# Side-chain edits in a minibinder against a Flavobacterium outer membrane β-barrel protein

Target sequence: MRKLFFLLLFVFSLTKVHSQEIYLQTGKNFTNYDYKSDNSSAPSLQAGSGNFYEIGYIMTLNNEKLKYAIGLGLNEYNAIGGSVVNSYSWNTQYLGIQNTFSVAFVKAKGFEGTAHAGLGMSTLIYGKQNLNGQYLDLASQKEFSGFWVAPRLGIQASYNIENDIFLSLGYGYAKSFNLTNSTTEKLSFNTNQIQFGLHFMFK

Starting binder sequence: MSALTILKLALIWIIMDSIFDLIDHEDELEYYAKNSENKLDAEKAEELRGLIGETKDIIKTNSEILPKVIAADKAEDAAKAAKNN

This is the structural model for those sequences.
């Protein structure tokens, strides 16, 4: 009981940092996998779409022009190929931490446009290859599992809907690399991300 | 935060999430409609047309409700401000 109370006080003390926002973000990932083997014959996969969800915290740095965000994100990276008769798909879910720097390039009353650059660090928590109803668990495959890093660039427009609440609509582009994969089969992927967010400001 | 403010935010979130679902269904429909020479692809395309219709109805319904909730939320805020000077 006292340990839980002390933990809550510690967490509350952390929230006393001059932080400006908590955010929730969702949207779509449109992912193109780049899979290379000795045959180098994998360009037939079409970009599928997947959902993502992110929650995080934004701190204002240096004169309110530069912001740093740290977030926890769950990203689906899906691809599809073939037809219904000869279909196959890759469905993956990656859990990770997003680190983002943003800078405002336009500010007006109730509106803000920002550019952002960041680095995501993640690992596969779920993965499935489906070939006409036959499954392969991608979490057991070294090409998909392990530690992944993803630089991301993008832009965001934010609109004030309440005194302390903003809506945001953004776009990001990321390239994901497996840092722990040392196989002869190499996997990377790029993602175009459409982003919708709710931002709650305090202090 | 008032109940009207929460409802407003929920409606906005539902509308945006439904728009994202619509984009997904339209892209998938384009894929299977282009390859509709076989019966199974044609059946999948028809299933997707149904889903698109349902998603559009969700967007329409919530988009008709949202302005009413926005107006009610603004009226509530104005009433509170008038009381508190």
């Amino acid at each position: 009981m006292r340990k839980l109370f002390f933990l809550l006080l510690f967490v509350f003390s952390l929230t006393k940092v001059h932080s400006q926002e908590i955010y929730l973000q969702t949207g779509k990932n449109f992912t193109n996998y780049d899979y290379k083997s000795d045959n180098s014959s994998a360009p037939s996969l079409q970009a599928g779409s997947g959902n993502f969800y992110e929650i995080g915290y934004i701190m204002t740095l240096n004169n309110e022009k530069l912001k740093y965000a740290i977030g926890l994100g769950l990203n689906e990276y899906n691809a599809i190929g073939g037809s219904v008769v000869n279909s196959y798909s890759w469905n993956t879910q990656y859990l990770g931490i997003q680190n983002t720097f943003s800078v405002a390039f336009v500010k007006a009353k109730g509106f803000e446009g920002t550019a952002h650059a960041g680095l995501g660090m993640s690992t596969l928590i779920y993965g499935k290859q489906n070939l006409n109803g036959q499954y392969l668990d991608l979490a057991s495959q070294k090409e998909f599992s392990g530690f992944w890093v993803a630089p991301r660039l993008g832009i965001q427009a934010s609109y004030n809907i309440e005194n302390d609440i903003f809506l945001s609509l953004g776009y990001g582009y990321a390239k994901s690399f497996n840092l722990t994969n040392s196989t002869t089969e190499k996997l990377s992927f790029n993602t175009n991300q459409i982003q919708f967010g709710l931002h709650f400001m305090f202090k | 935060m008032s109940a009207l403010t929460i409802l407003k935010l929920a409606l906005i979130w539902i509308i945006m999430d439904s728009i994202f679902d619509l984009i997904d269904h339209e892209d998938e429909l384009e894929y299977y409609a282009k390859n509709s020479e076989n019966k199974l692809d044609a059946e999948k395309a028809e299933e997707l047309r149904g889903l698109i219709g349902e998603t559009k109805d969700i967007i329409k319904t919530n988009s008709e409700i949202l302005p009413k909730v926005i107006a009610a939320d603004k009226a509530e805020d104005a009433a509170k401000a008038a009381k508190n000077n």

The target is a Flavobacterium outer membrane protein with a β-barrel domain, and the binder is a helical design of 85 residues. The site runs across the barrel's strands, with hydrophobic target residues such as Leu24, Ile194 and Phe196 and charged ones such as Lys28 and Glu162, and extends to the loops around Ser49 and Val84. All structures and binding outcomes here come from computation, and none has been measured.

Each trial is built on and compared with the best design so far, called the reference.

## Glu162 and the far end of helix 1

Trial 1 changes Asp77 to Lys in the binder's helix 2. The starting design has no reliable placement on the target, so the aspartate's contacts are unknown. The edit is predicted to be advantageous and joins the reference. Lys77 forms a salt bridge with target Glu162, so reversing the charge probably turns repulsion into attraction.

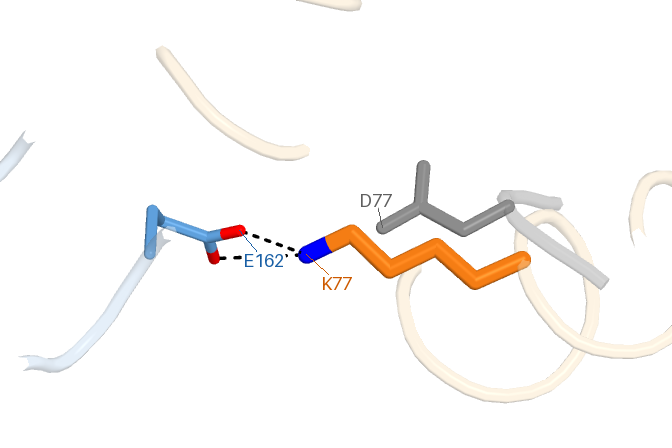
Asp77 to Lys beside target Glu162, with the old side chain in gray, the new one in orange and the target residue in blue. Each close-up shows one of several predicted models, with close polar atoms joined by dashes; some don't hold up in repeat predictions, and the text doesn't count them.

Trial 2 takes binder Lys34, which only grazes target Val84 from the end of helix 1, to Phe. Predicted binding is essentially unchanged, and Lys34 stays. The ring finds no lasting partner on the target, which likely explains why it adds nothing.

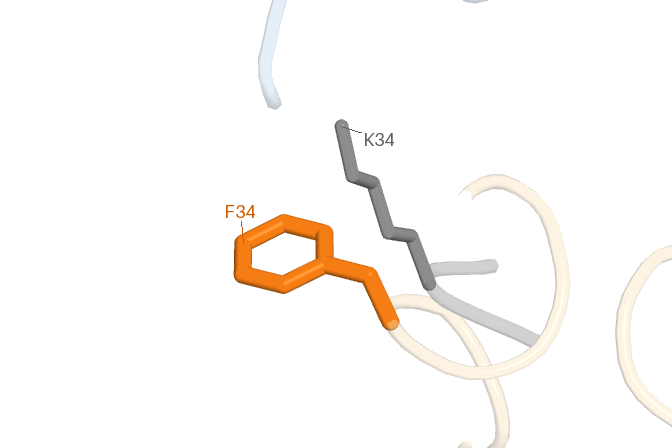
Lys34 to Phe, with no target residue near enough to be drawn.

## The strands beneath helix 1

In trial 3 the edit is Trp13 to Phe. The binder's tryptophan lies against target Leu24, Gln25, Thr26, Phe196 and Leu198. This is expected to hurt, so Trp13 is retained. The variant cannot be placed with confidence, suggesting that the smaller ring fails to span neighboring strands as the indole does.

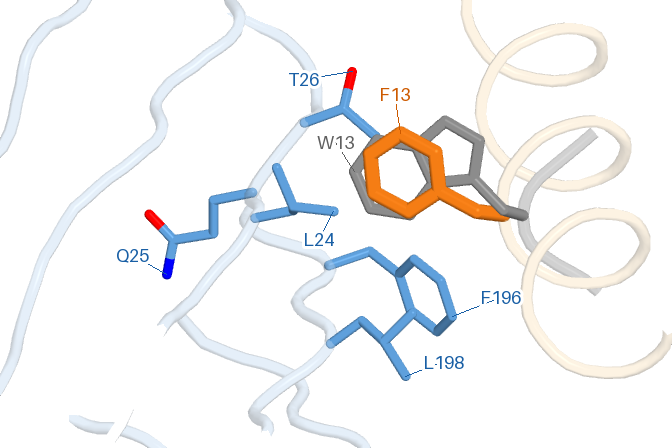
Trp13 to Phe among target Leu24, Gln25, Thr26, Phe196 and Leu198.

Trial 4 changes binder Asp24 to Gly. The aspartate forms a salt bridge with target Lys28 and hydrogen bonds to Ser49 and Asn51, while sitting near the target's negatively charged Glu76. The edit is predicted to boost binding greatly and is carried forward.

Gly24 just brushes target Phe30 and Ser49, but contacts shift along the helix. Binder Phe20 trades target Thr26 and Lys28 for Leu169 and Gln195, binder Asp21 settles against target Lys28, and binder Asp17 loses its hydrogen bond to target Tyr53. Removing both bulk and repulsion may let the helix seat better, outweighing the lost polar bonds.

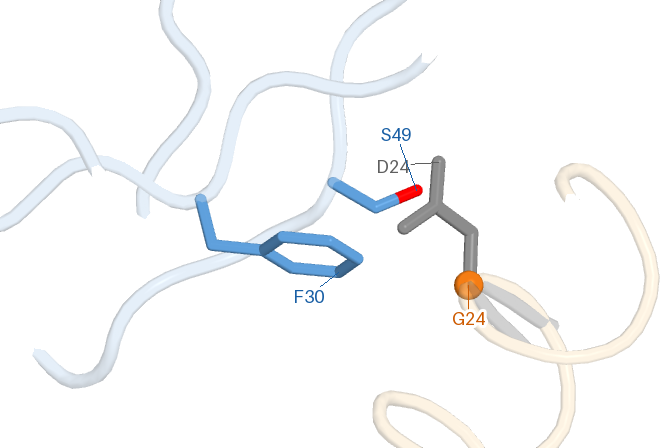
Asp24 to Gly near target Phe30 and Ser49, with the old binder superimposed on the new pose.

Trial 5 edits binder Lys8 to Tyr, replacing a side chain that rests on target Ile161 and pairs with the charge of Glu162. The swap is predicted to be tolerated, without gain, and the reference stands. Tyr8 hydrogen bonds to target Glu162, and binder Met1 and Leu9 reach target Phe200. Binder Thr5, Leu9 and Phe20 lose touch with target Glu162, Ile161 and Leu169 respectively, so gains and losses may cancel.

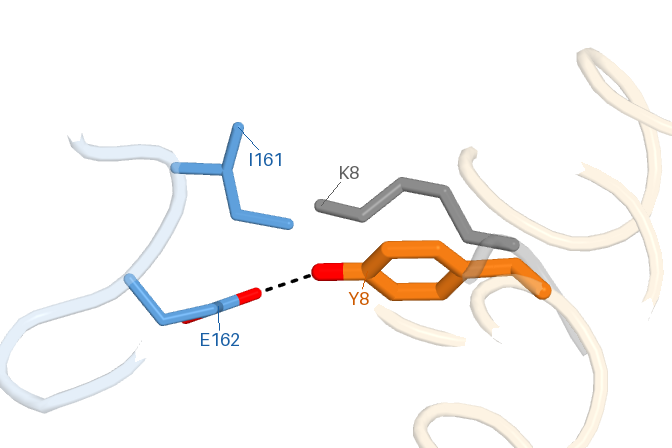
Lys8 to Tyr beside target Ile161 and Glu162.

Trial 6 starts from the same contacts and changes Lys8 to Arg. No real difference in binding is predicted, so lysine remains. Arginine preserves the salt bridge, while binder Leu9 moves from target Ile161 to Phe200 and binder Thr5 leaves target Glu162. Lys, Arg and Tyr can all donate a hydrogen bond to a carboxylate, which may be enough here.

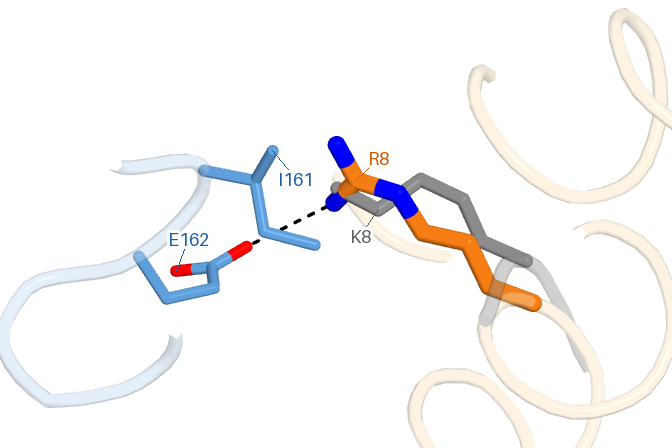
Lys8 to Arg beside target Ile161 and Glu162.

Binder Phe20 covers target Gly27, Leu169, Ile194, Gln195 and Phe196, and trial 7 changes it to Met. The prediction is neutral, leaving Phe20 in place. Methionine lies on target Thr26, Gly27, Ile194 and Phe196, so a flexible hydrophobic chain seems able to stand in for the ring.

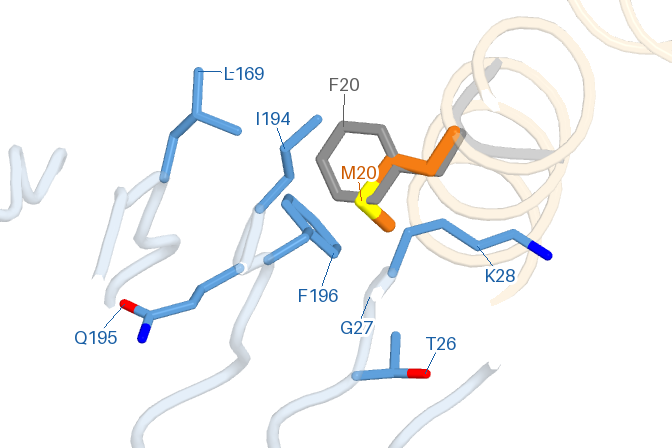
Phe20 to Met over target Thr26, Gly27, Lys28, Leu169 and Ile194 through Phe196.

Trial 8 combines three binder edits: Lys8 to Tyr, Met16 to Tyr and Gly24 to Leu. In the reference, Lys8 engages target Ile161 and Glu162, Met16 leans on target Phe196, and Gly24 skims target Phe30 and Ser49. The combination is predicted to be severely damaging and is dropped. No dependable binding arrangement emerges. Since Tyr8 alone is tolerated, crowding at position 16 or 24 is a plausible cause, though neither edit is tested separately.

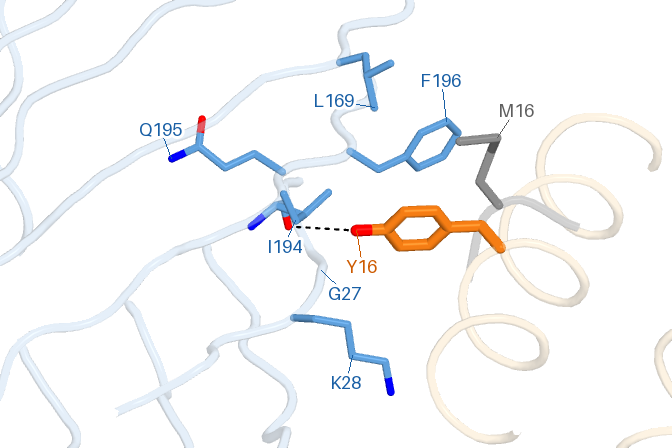
Met16 to Tyr near target Gly27, Lys28, Leu169 and Ile194 through Phe196.

## Where the strands meet the loops

Trial 9 changes binder Asp17, Asp27 and Asp41 each to His. Asp17 makes glancing contact with target Thr26, as Asp27 does with target Phe30, Gln46 and Ala47. Asp41, in helix 2, hydrogen bonds to target Ser87. Together the edits are expected to help, and all three enter the reference.

His17 rests on target Thr26 and hydrogen bonds to Tyr53. His27 lies against target Phe30 and Gly48 and bonds to the Ala47 backbone, while His41 keeps the bond to target Ser87 and adds packing there. Elsewhere, binder Leu9 shifts from target Ile161 to Phe200, binder Ile23 meets target Ile194, and binder Asn38 bonds to the target's Asn86 backbone. Binder Phe20 loses target Leu169, and binder Tyr31 loses its bond to the target's Gly81 backbone. Histidine probably suits these spots by offering both a flat surface and hydrogen bonding without negative charge, but no single edit can take the credit.

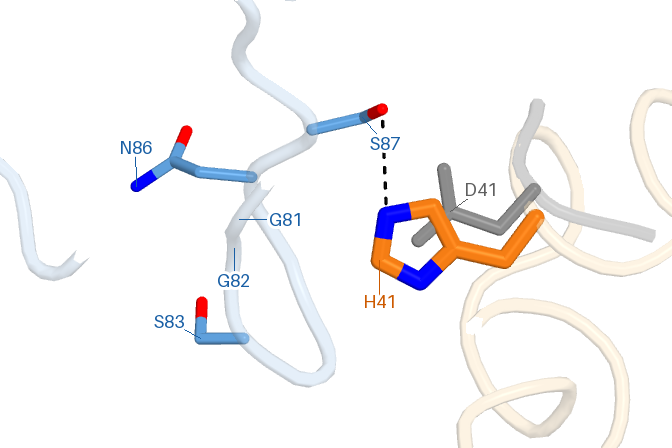
Asp41 to His near target Gly81, Gly82, Ser83, Asn86 and Ser87.

Trial 10 groups binder Ile14 to Leu, Tyr31 to Phe and Leu40 to Lys. Ile14 has no persistent target contact, Tyr31 sits on target Gln46, Ile80 and Gly81 while hydrogen bonding to the Gly82 backbone, and Leu40 touches target Ser87 and Asn132. The set is predicted to be tolerated but no better, and is not adopted. Leu14 still lacks a partner, and Phe31 and Lys40 preserve the packing. The tyrosine's hydrogen bond disappears, suggesting that the ring matters more than the hydroxyl.

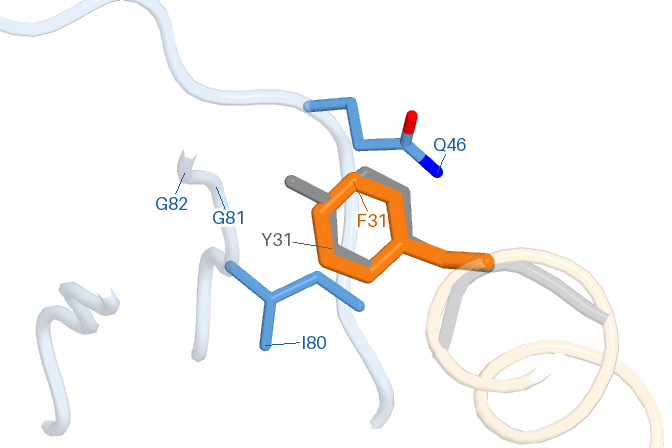
Tyr31 to Phe against target Gln46, Ile80, Gly81 and Gly82.

Trial 11 takes binder Phe20, now over target Gly27, Ile194, Gln195 and Phe196, to Leu. Modelled binding holds about level, and the reference keeps Phe. Leucine retains only target Ile194, which binder Ile23 no longer reaches. As with methionine, hydrophobic character appears to count for more than the exact footprint.

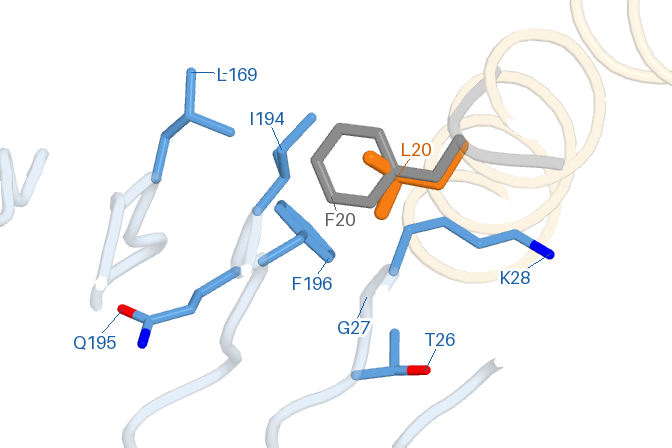
Phe20 to Leu over target Thr26, Gly27, Lys28, Leu169 and Ile194 through Phe196.

Trial 12 edits binder His27 to Gln, where the ring meets target Phe30, Gly48 and the Ala47 backbone. This is expected neither to help nor to hurt, so His27 stays. Glutamine keeps the Phe30 contact and the backbone hydrogen bond, which is probably why it can substitute. Binder Glu28 gains a bond to target Ser49, while binder Ile23 loses target Ile194.

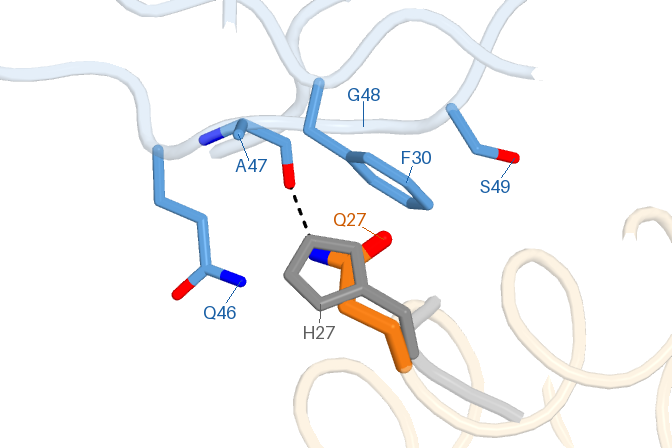
His27 to Gln beside target Phe30 and Gln46 through Ser49.

## The target loops at Val84 and Ser49

Glu37, in the loop between the binder's helices, only grazes target Val84. Trial 13 changes it to Arg. The charge reversal is predicted to be tolerated, without displacing the reference. Arginine's contact with Val84 is equally faint, so charge seems unimportant here.

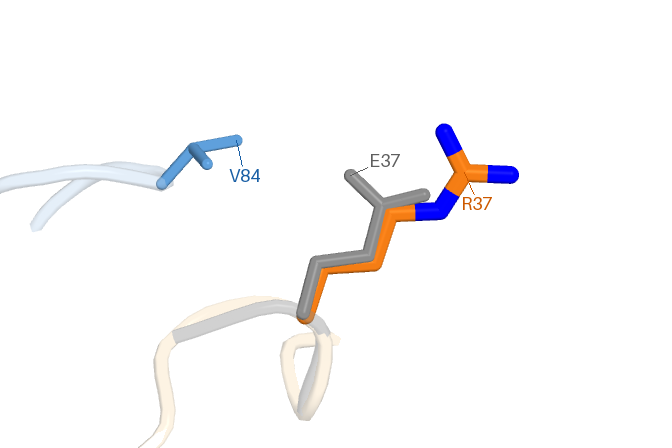
Glu37 to Arg near target Val84.

Trial 14 changes the same lightly engaged Glu37 to Met. This edit is predicted to diminish binding sharply and is discarded. The variant has no trustworthy placement, and the glutamate's marginal contact does not explain why.

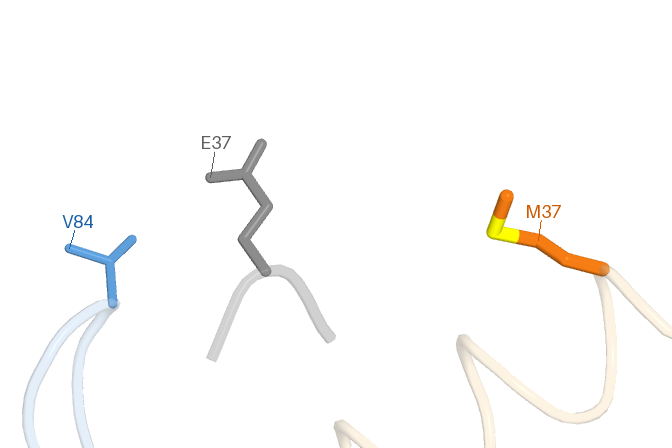
Glu37 to Met near target Val84, with the variant superimposed on the earlier design's pose.

In trial 15, binder Glu37 goes to Ser, again beside target Val84. Computed binding hardly moves, and Glu37 remains. Serine also just brushes the valine. The tolerated residues are all polar, which may reflect a preference of the binder's own loop.

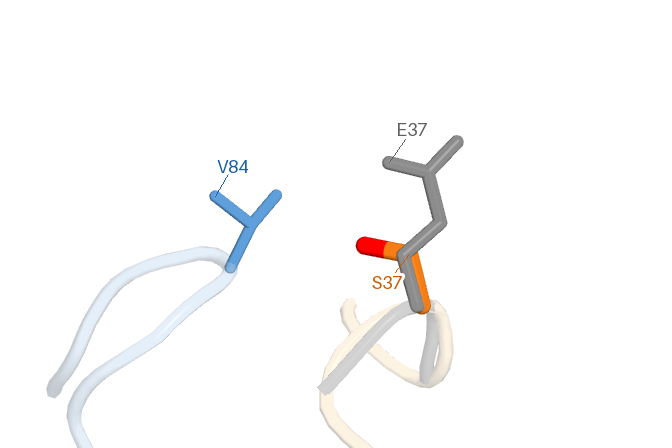
Glu37 to Ser near target Val84.

Trial 16 shortens binder Glu28 to Asp. The glutamate lies against target Gly48 and Ile80 and hydrogen bonds to the Ser49 backbone. The edit is predicted to be neutral and is not kept. Aspartate gives up that packing but bonds to both the backbone and side chain of Ser49, apparently an even trade. The binder's Gly24 backbone also bonds to that serine, and binder His27 swaps its hydrogen bond to target Ala47 for packing.

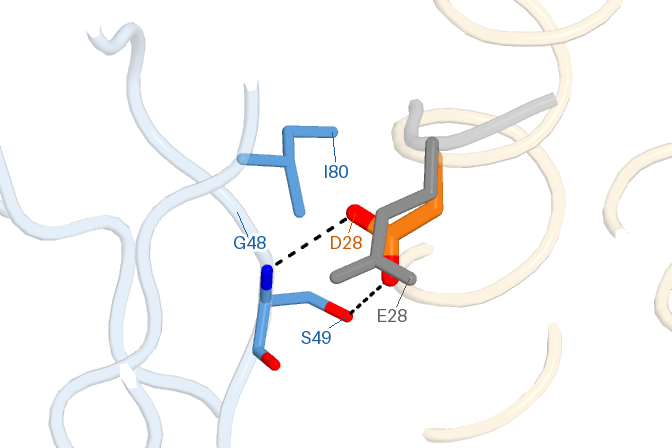
Glu28 to Asp beside target Gly48, Ser49 and Ile80.

## The whole interface

The best design is the reference from trial 9, carrying Asp77 to Lys, Asp24 to Gly, and His at positions 17, 27 and 41. It has a confidently modelled interface and is predicted to bind far better than the start.

Final binder sequence: MSALTILKLALIWIIMHSIFDLIGHEHELEYYAKNSENKLHAEKAEELRGLIGETKDIIKTNSEILPKVIAADKAEKAAKAAKNN

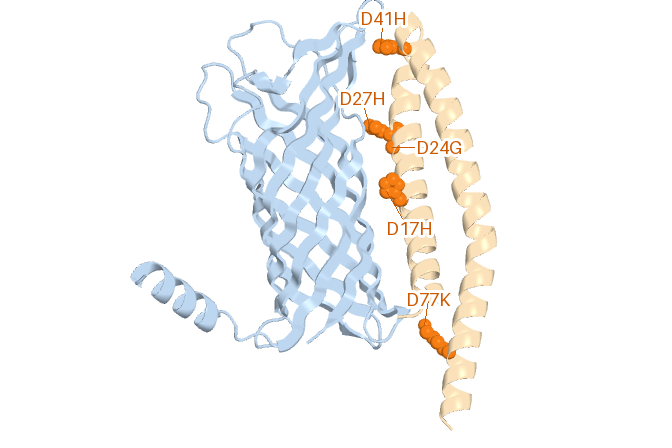
The final complex, with the target in pale blue, the binder in pale orange and the side chains that differ from the start as orange spheres.

The predictions favor a hydrophobic stripe of binder Leu9, Ile12, Trp13, Met16, Phe20 and Ile23 along the strands around target Phe196. Position 13 prefers Trp to Phe, whereas 20 accepts Phe, Met or Leu. Near target Glu162, they favor a positive charge at binder position 77 and accept Lys, Arg or Tyr at 8.

Toward the loops, the favored binder has glycine at 24 and histidines, tested as a set, at 17, 27 and 41, with Gln an alternative at 27. Either acid at 28, Tyr or Phe at 31, and the backbone-bonding Asn38 complete that end. The predictions argue against Asp at 24 or 77, a smaller ring at 13, added bulk at 16 and 24 together, and Met at 37.